Scientist: The target is phosphoglycerate mutase from Rhodanobacteraceae. The site spans its C-terminal strand, nearby helices and a loop.

The target sequence is: MAERIWVILRHAKAESEGPDGRDFSRRLTADGERDAAAAAAWLADKIGKQSARVISSPAQRALSTAQLVSAAIDGSLVTDPRIYEATPGTLLEVLNDHAADGITLLVGHNPGLEQLVALLCEGRTGEFRGMTTAGIAWVEIPKGEVEPGQGSLKAFWWP

The starting minibinder is: QHEVNFDEAIRDLREALEEIKATPEDDLERREELEELIQQYMFAIVVFGKQKVGKETNDKIRELFSNYFAGKYDGTIEDVVEEFLAALDAQ

Co-folded model of the target and the binder:
Amino acid sequence: MAERIWVILRHAKAESEGPDGRDFSRRLTADGERDAAAAAAWLADKIGKQSARVISSPAQRALSTAQLVSAAIDGSLVTDPRIYEATPGTLLEVLNDHAADGITLLVGHNPGLEQLVALLCEGRTGEFRGMTTAGIAWVEIPKGEVEPGQGSLKAFWWP
Amino acid sequence: QHEVNFDEAIRDLREALEEIKATPEDDLERREELEELIQQYMFAIVVFGKQKVGKETNDKIRELFSNYFAGKYDGTIEDVVEEFLAALDAQ
């Protein structure tokens, strides 16, 4: 039985303020753009010719990161507004709604993303703080509706 | 850039421990960089650990990690990393 891959990707480094003074519009820094490109290159090598889908928060910093990744892996890209400032439980729901066979990438935000990785692999969230901007957790997932603790972390990457 | 599996994360955490022990206490910028790196390796090991070590060991390393980064640990970053690695070695 083929397993699925869920790739959990935190948006790259962003400016502290957006051009309109709101969090939603915060743009990537120059360093963030370089880090996102490095993440995209690593993912392109890892994914190879496999098809992949990218599900991103619509916040500018996540969308910009996802656009670079989607271009590099020749993957589809959609947004899901639930990802913005989501709890790990909501993120799991989003992944379960969107995921199919093969590779699904979720581009989002901490603390929800690092808590999601813990939820998938540990079965509970706790006080986990370890995913940097542009950080990637590569998780093997069984088929079907995913419950906490069913994920197996296979690689962890950061710029 | 960094990519790690479980064994690599442990190896790299040991190296980071030795490096921070050799870093002068007043070199705040370098020590902060090393603490961030240590945090990332410890996080990865805890998340990998559910599948790689027994429940008792995983609970112990998780508790050490959580307590230190929540400000509930009485000791230095060197102390918590040494205790963390000792728990893994006892496995």

Colleague: All structures and binding outcomes here are computed, not measured. The binder's first strand pairs with target F156 and W158, its second helix lies across the site, and its third helix meets the target loop around F128.

Scientist: Assuming the binder's R62F variant were built, would it be predicted to beat the starting design at binding the target?

Colleague: Most likely, yes, and by far. On the third helix, arginine forms a salt bridge with target E122 but sits near the positive target R124. Phenylalanine rests against target E122, R124, T125 and F128, so relieved repulsion and broader packing probably outweigh the lost bridge. This design becomes the baseline.

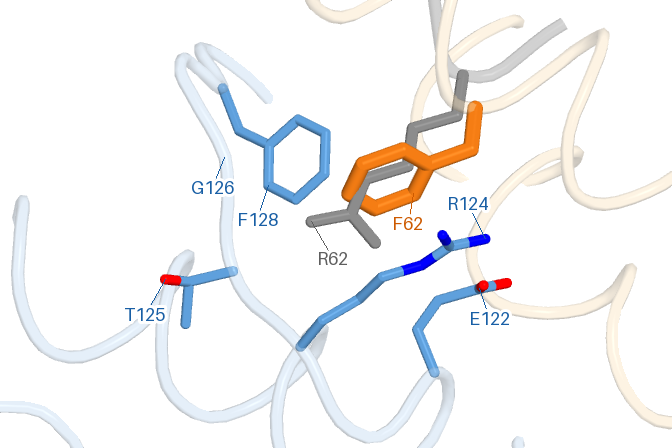
R62F beside target E122, R124, T125 and F128, with the old side chain gray, the new one orange and target residues blue. Each close-up shows one of several predicted models, with close polar atoms joined by dashes; the discussion ignores those that don't recur across predictions.

Scientist: Is F65R likely to make the binder stickier?

Colleague: No, likely much less sticky. Binder F65, also on the third helix, leans on target F128. Arginine instead hydrogen-bonds to the backbone of target E127 and R129, apparently a poor exchange for contact between aromatic rings.

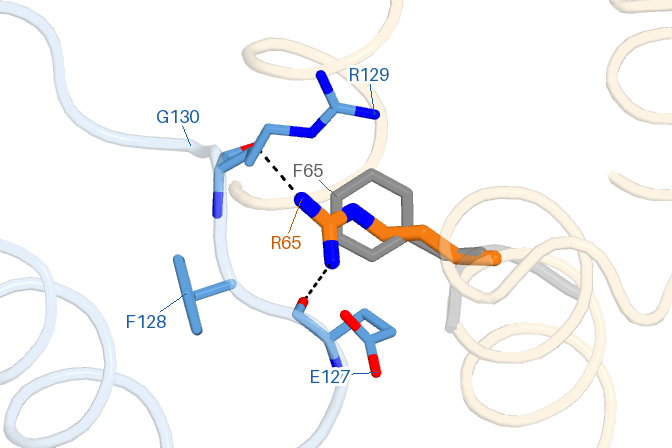
F65R beside target E127, F128 and R129.

Scientist: What happens to binding with H2W and Q51N together?

Colleague: It probably deteriorates sharply. In the binder's strand, tryptophan preserves backbone pairing with target W158 but loses histidine's additional hydrogen bond and packing there. On the second helix, the shorter asparagine still bonds to target S152, but no longer to the backbone of target L153. Either loss could be responsible.

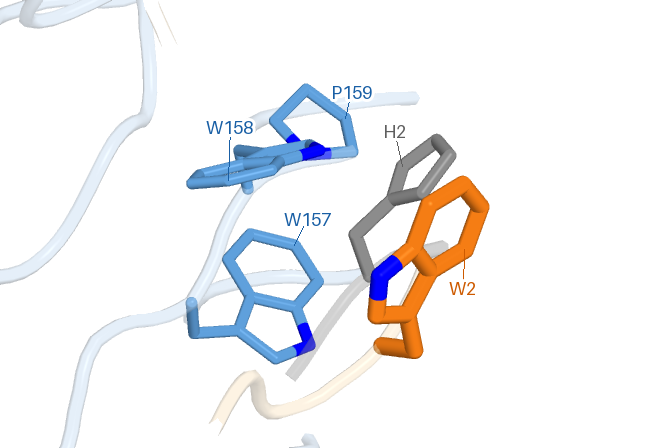
H2W beside target W157, W158 and P159.

Scientist: Would the F62D design be expected to bind less well than the baseline?

Colleague: Yes, it is predicted to bind much more weakly. The ring's packing disappears, and aspartate puts a negative charge near target E122. With target R124 also nearby, either charge has an unfriendly neighbor, which may explain why neutral phenylalanine does better. F62 stays.

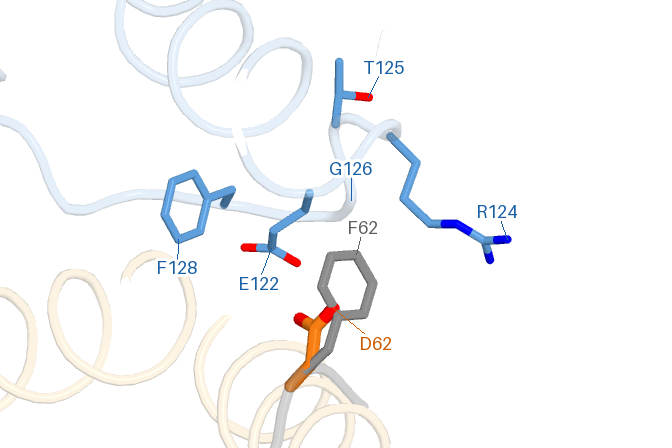
F62D beside target E122, R124, T125 and F128.

Scientist: If S66H were built, would it beat the baseline?

Colleague: Probably not; they'd be even. Both side chains reach from the third helix to hydrogen-bond with the backbone of target E127. Histidine adds packing against target G126 and E127 without evident benefit, so serine remains.

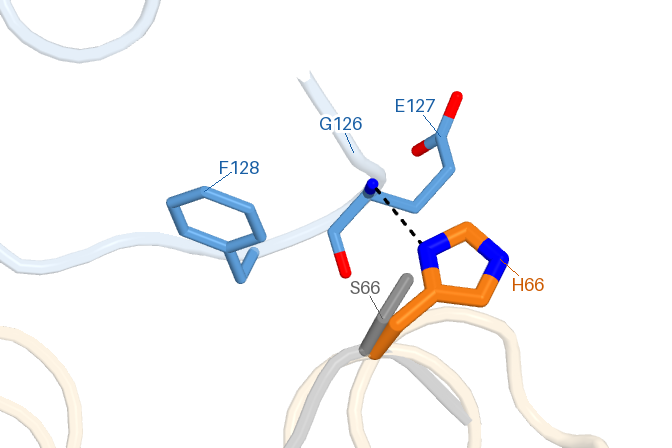
S66H beside target G126, E127 and F128.

Scientist: Are Q39F and F69W likely to make the binder stickier?

Colleague: No, binding is likely unchanged. On the second helix, glutamine lies against target R129, which phenylalanine only grazes. On the third, tryptophan turns a marginal contact into packing along target E127, F128 and R129. The effects might cancel or both be small, and neither mutation is kept.

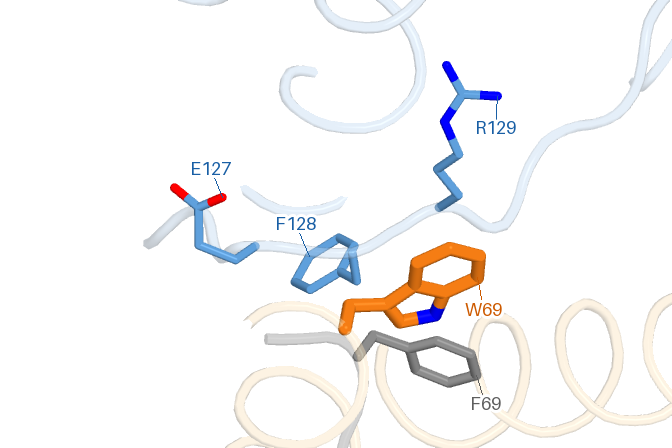
F69W beside target E127, F128 and R129.

Scientist: What happens when the binder carries Q39G?

Colleague: Binding probably improves. Glycine scarcely reaches target R129, but binder F69 now settles against that arginine, and binder K50 gains a hydrogen bond to the backbone of target G149. Removing the side chain may let the binder seat better, though that is tentative, and glycine usually destabilizes helices. Q39G joins the baseline.

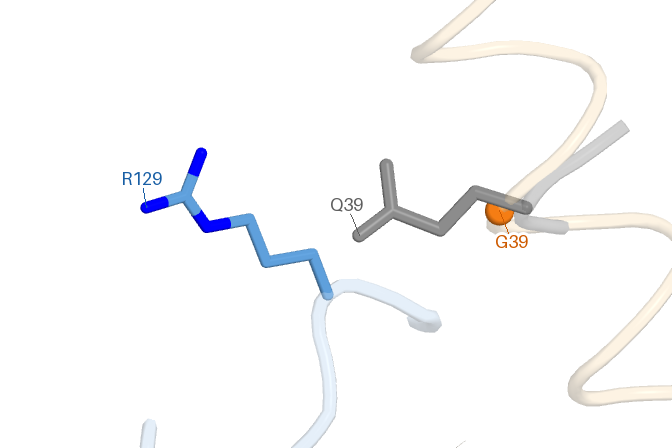
Q39G beside target R129.

Scientist: Would a design with V47M and F69Y be expected to bind less well than the baseline?

Colleague: No, it is predicted to bind better. On the second helix, valine touches target V117, C121 and L153, whereas the longer, flexible methionine reaches target V117, A118, E122 and F128. Tyrosine keeps phenylalanine's contacts with target F128 and R129 and adds target E127. Both mutations carry forward, though this design alone cannot divide the credit.

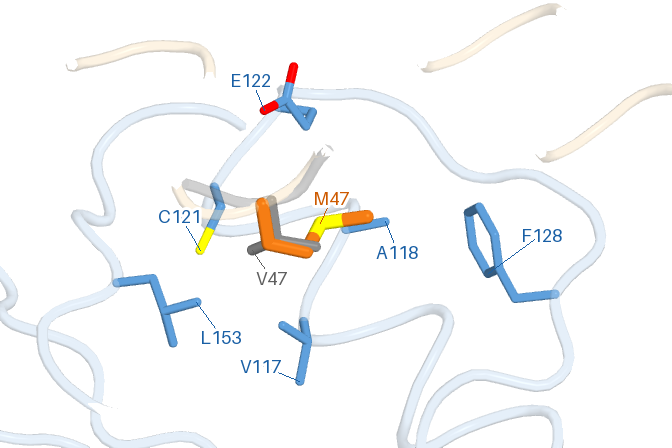
V47M among target V117, A118, C121, E122, F128 and L153.

Scientist: Assuming a design with M47R and S66N were built, would it beat that baseline?

Colleague: Probably not; it would fall far short. Arginine loses methionine's contacts with target V117 and F128 and brings charge into a largely nonpolar patch. Asparagine keeps the bond to the backbone of target E127 and also touches target G126. Chemistry makes arginine the likelier culprit, but neither mutation is isolated.

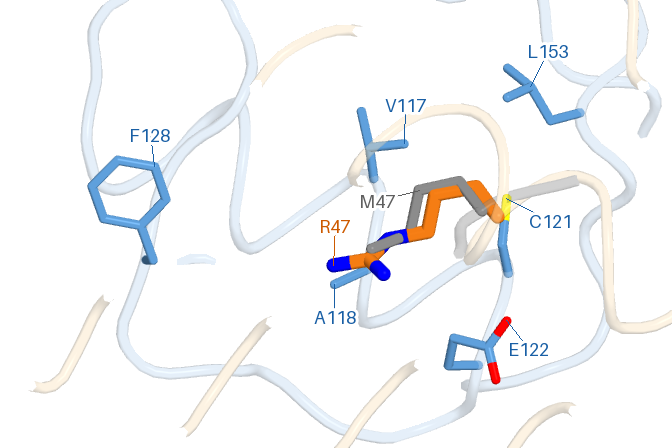
M47R among target V117, A118, C121, E122, F128 and L153.

Scientist: Is N58K likely to make the binder stickier?

Colleague: No, likely about the same. On the third helix, a hydrogen bond to target E122 becomes a salt bridge with packing. Other contacts shift too, including loss of the bridge between binder E63 and target R124, so gains and losses may balance. N58 stays.

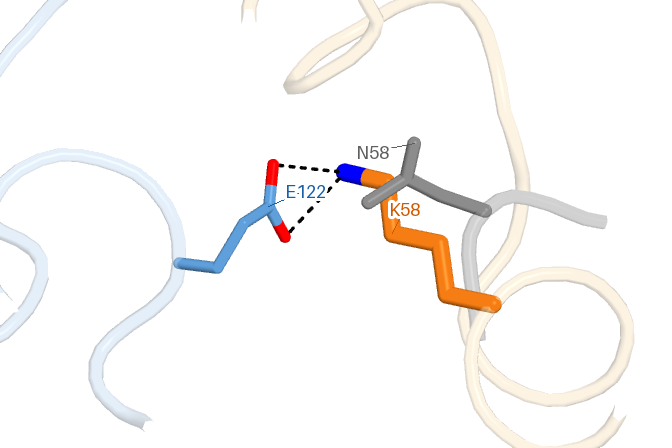
N58K beside target E122.

Scientist: What happens to binding with the reversion Y69F?

Colleague: It probably stays level. Without the hydroxyl, the ring loses target E127 but still lies against target F128 and R129. This suggests that V47M supplies most of the gain when paired with F69Y. The baseline keeps tyrosine.

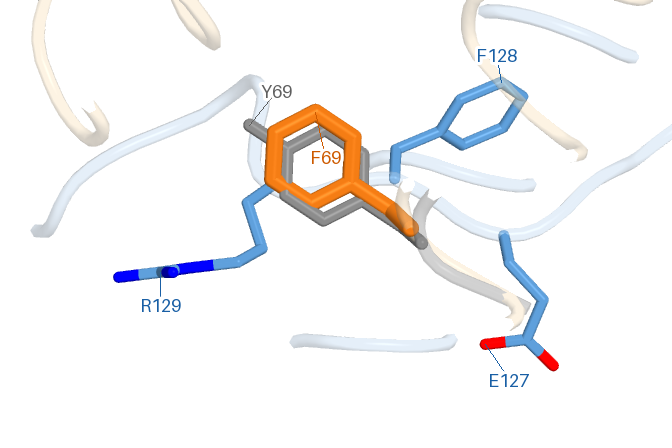
Y69F beside target E127, F128 and R129.

Scientist: Would the F43W design be expected to bind less well?

Colleague: Yes, its predicted binding is far weaker. From the second helix, both rings contact target E114, V117, F128, G130, M131 and F156, so those contacts don't explain it. The bulkier tryptophan may displace its neighbors, since binder F48 loses touch with target A155 and F156.

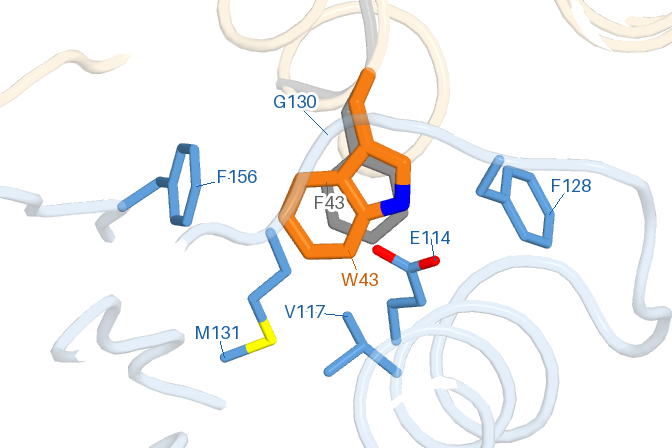
F43W among target E114, V117, F128, G130, M131 and F156.

Scientist: If F43G and F48R were built together, would that design beat the baseline?

Colleague: Probably not; it would fall far behind. Binder F43 normally nestles between the target's helix, loop and strand, while binder F48, further along the second helix, covers target L153 through F156. Removing both rings plausibly strips away the hydrophobic center. This design cannot be placed reliably on the target, however, so its contacts are unknown.

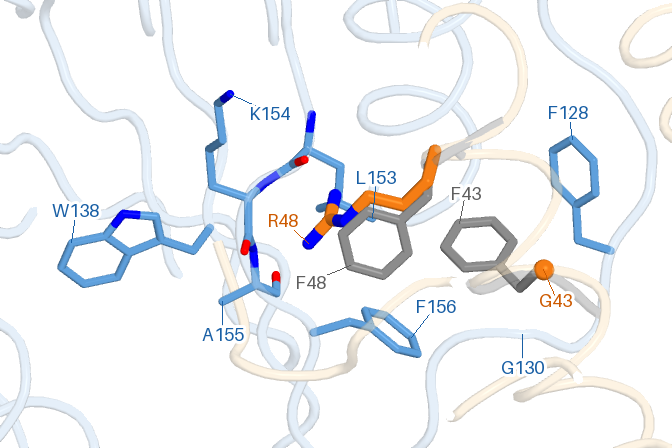
F43G and F48R, laid onto the baseline's pose, near target F128, G130, W138 and L153 through F156.

Scientist: Are F48I and S66Y likely to make the binder stickier?

Colleague: No, likely much less sticky. Isoleucine retains only target L153 from the stretch that phenylalanine covers. Tyrosine touches target G126 but gives up serine's bond to the backbone of target E127. Reduced strand coverage and the missing bond could both contribute.

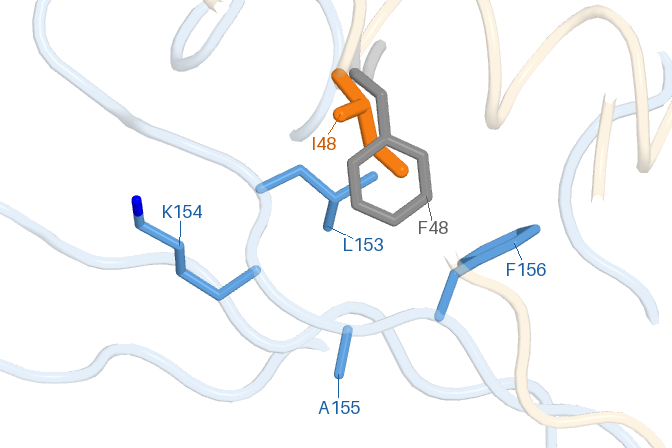
F48I beside target L153, K154, A155 and F156.

Scientist: What happens when the binder carries D59K?

Colleague: Binding probably holds steady. In the starting design, this third-helix aspartate forms a salt bridge with target R124, but in the baseline it only brushes that residue, as does lysine. That may be why reversing the charge matters little. D59 remains.

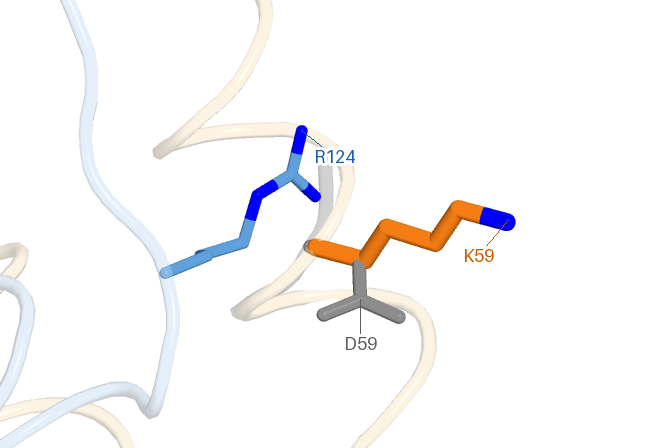
D59K beside target R124.

Scientist: Would a design with N58Y and A70H be expected to bind less well than the baseline?

Colleague: Yes, it is expected to bind much more weakly. Tyrosine keeps the hydrogen bond to target E122 and adds packing, while histidine, further along the third helix, touches target E127 as alanine does. But binder F62 loses contact with target E122, T125 and F128. Added bulk at either position may push the helix out of place.

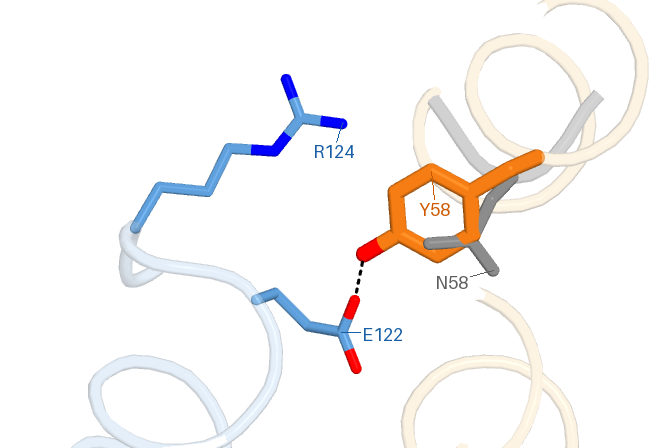
N58Y beside target E122 and R124.

Scientist: Which design comes out best overall?

Colleague: The one carrying Q39G, V47M, R62F and F69Y. It is predicted to bind far better than the start, and its interface is modelled with confidence.

Its sequence is: QHEVNFDEAIRDLREALEEIKATPEDDLERREELEELIGQYMFAIVMFGKQKVGKETNDKIFELFSNYYAGKYDGTIEDVVEEFLAALDAQ

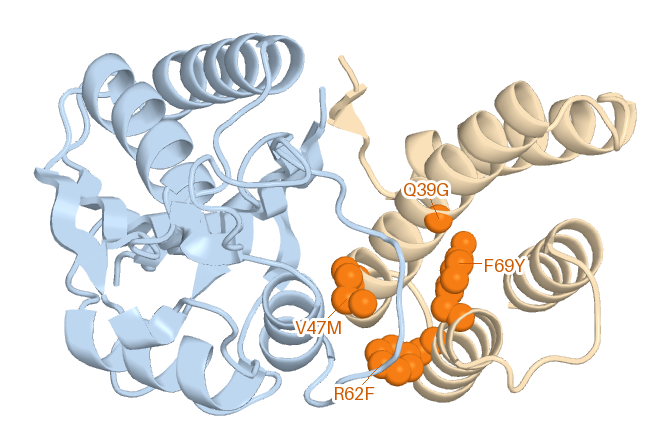
The final complex, with the target pale blue, the binder pale orange, and Q39G, V47M, R62F and F69Y marked by orange spheres.

Scientist: So what does this target want from a binder?

Colleague: The predictions favor well-fitted hydrophobic side chains: binder F43 between target V117, F128 and F156, methionine at 47 against the target helix, and binder F62 and F65 around target F128. They also support keeping binder F48 along the target strand and binder H2 against target W158, although that evidence comes from paired mutations.

At the binder's edges, they favor glycine at 39 and accept phenylalanine or tyrosine at 69, serine or histidine at 66, asparagine or lysine at 58, and either charge at 59. They argue against charge at 62, arginine at 65 and probably 47, a larger ring at 43, and added bulk at 58 and 70 together.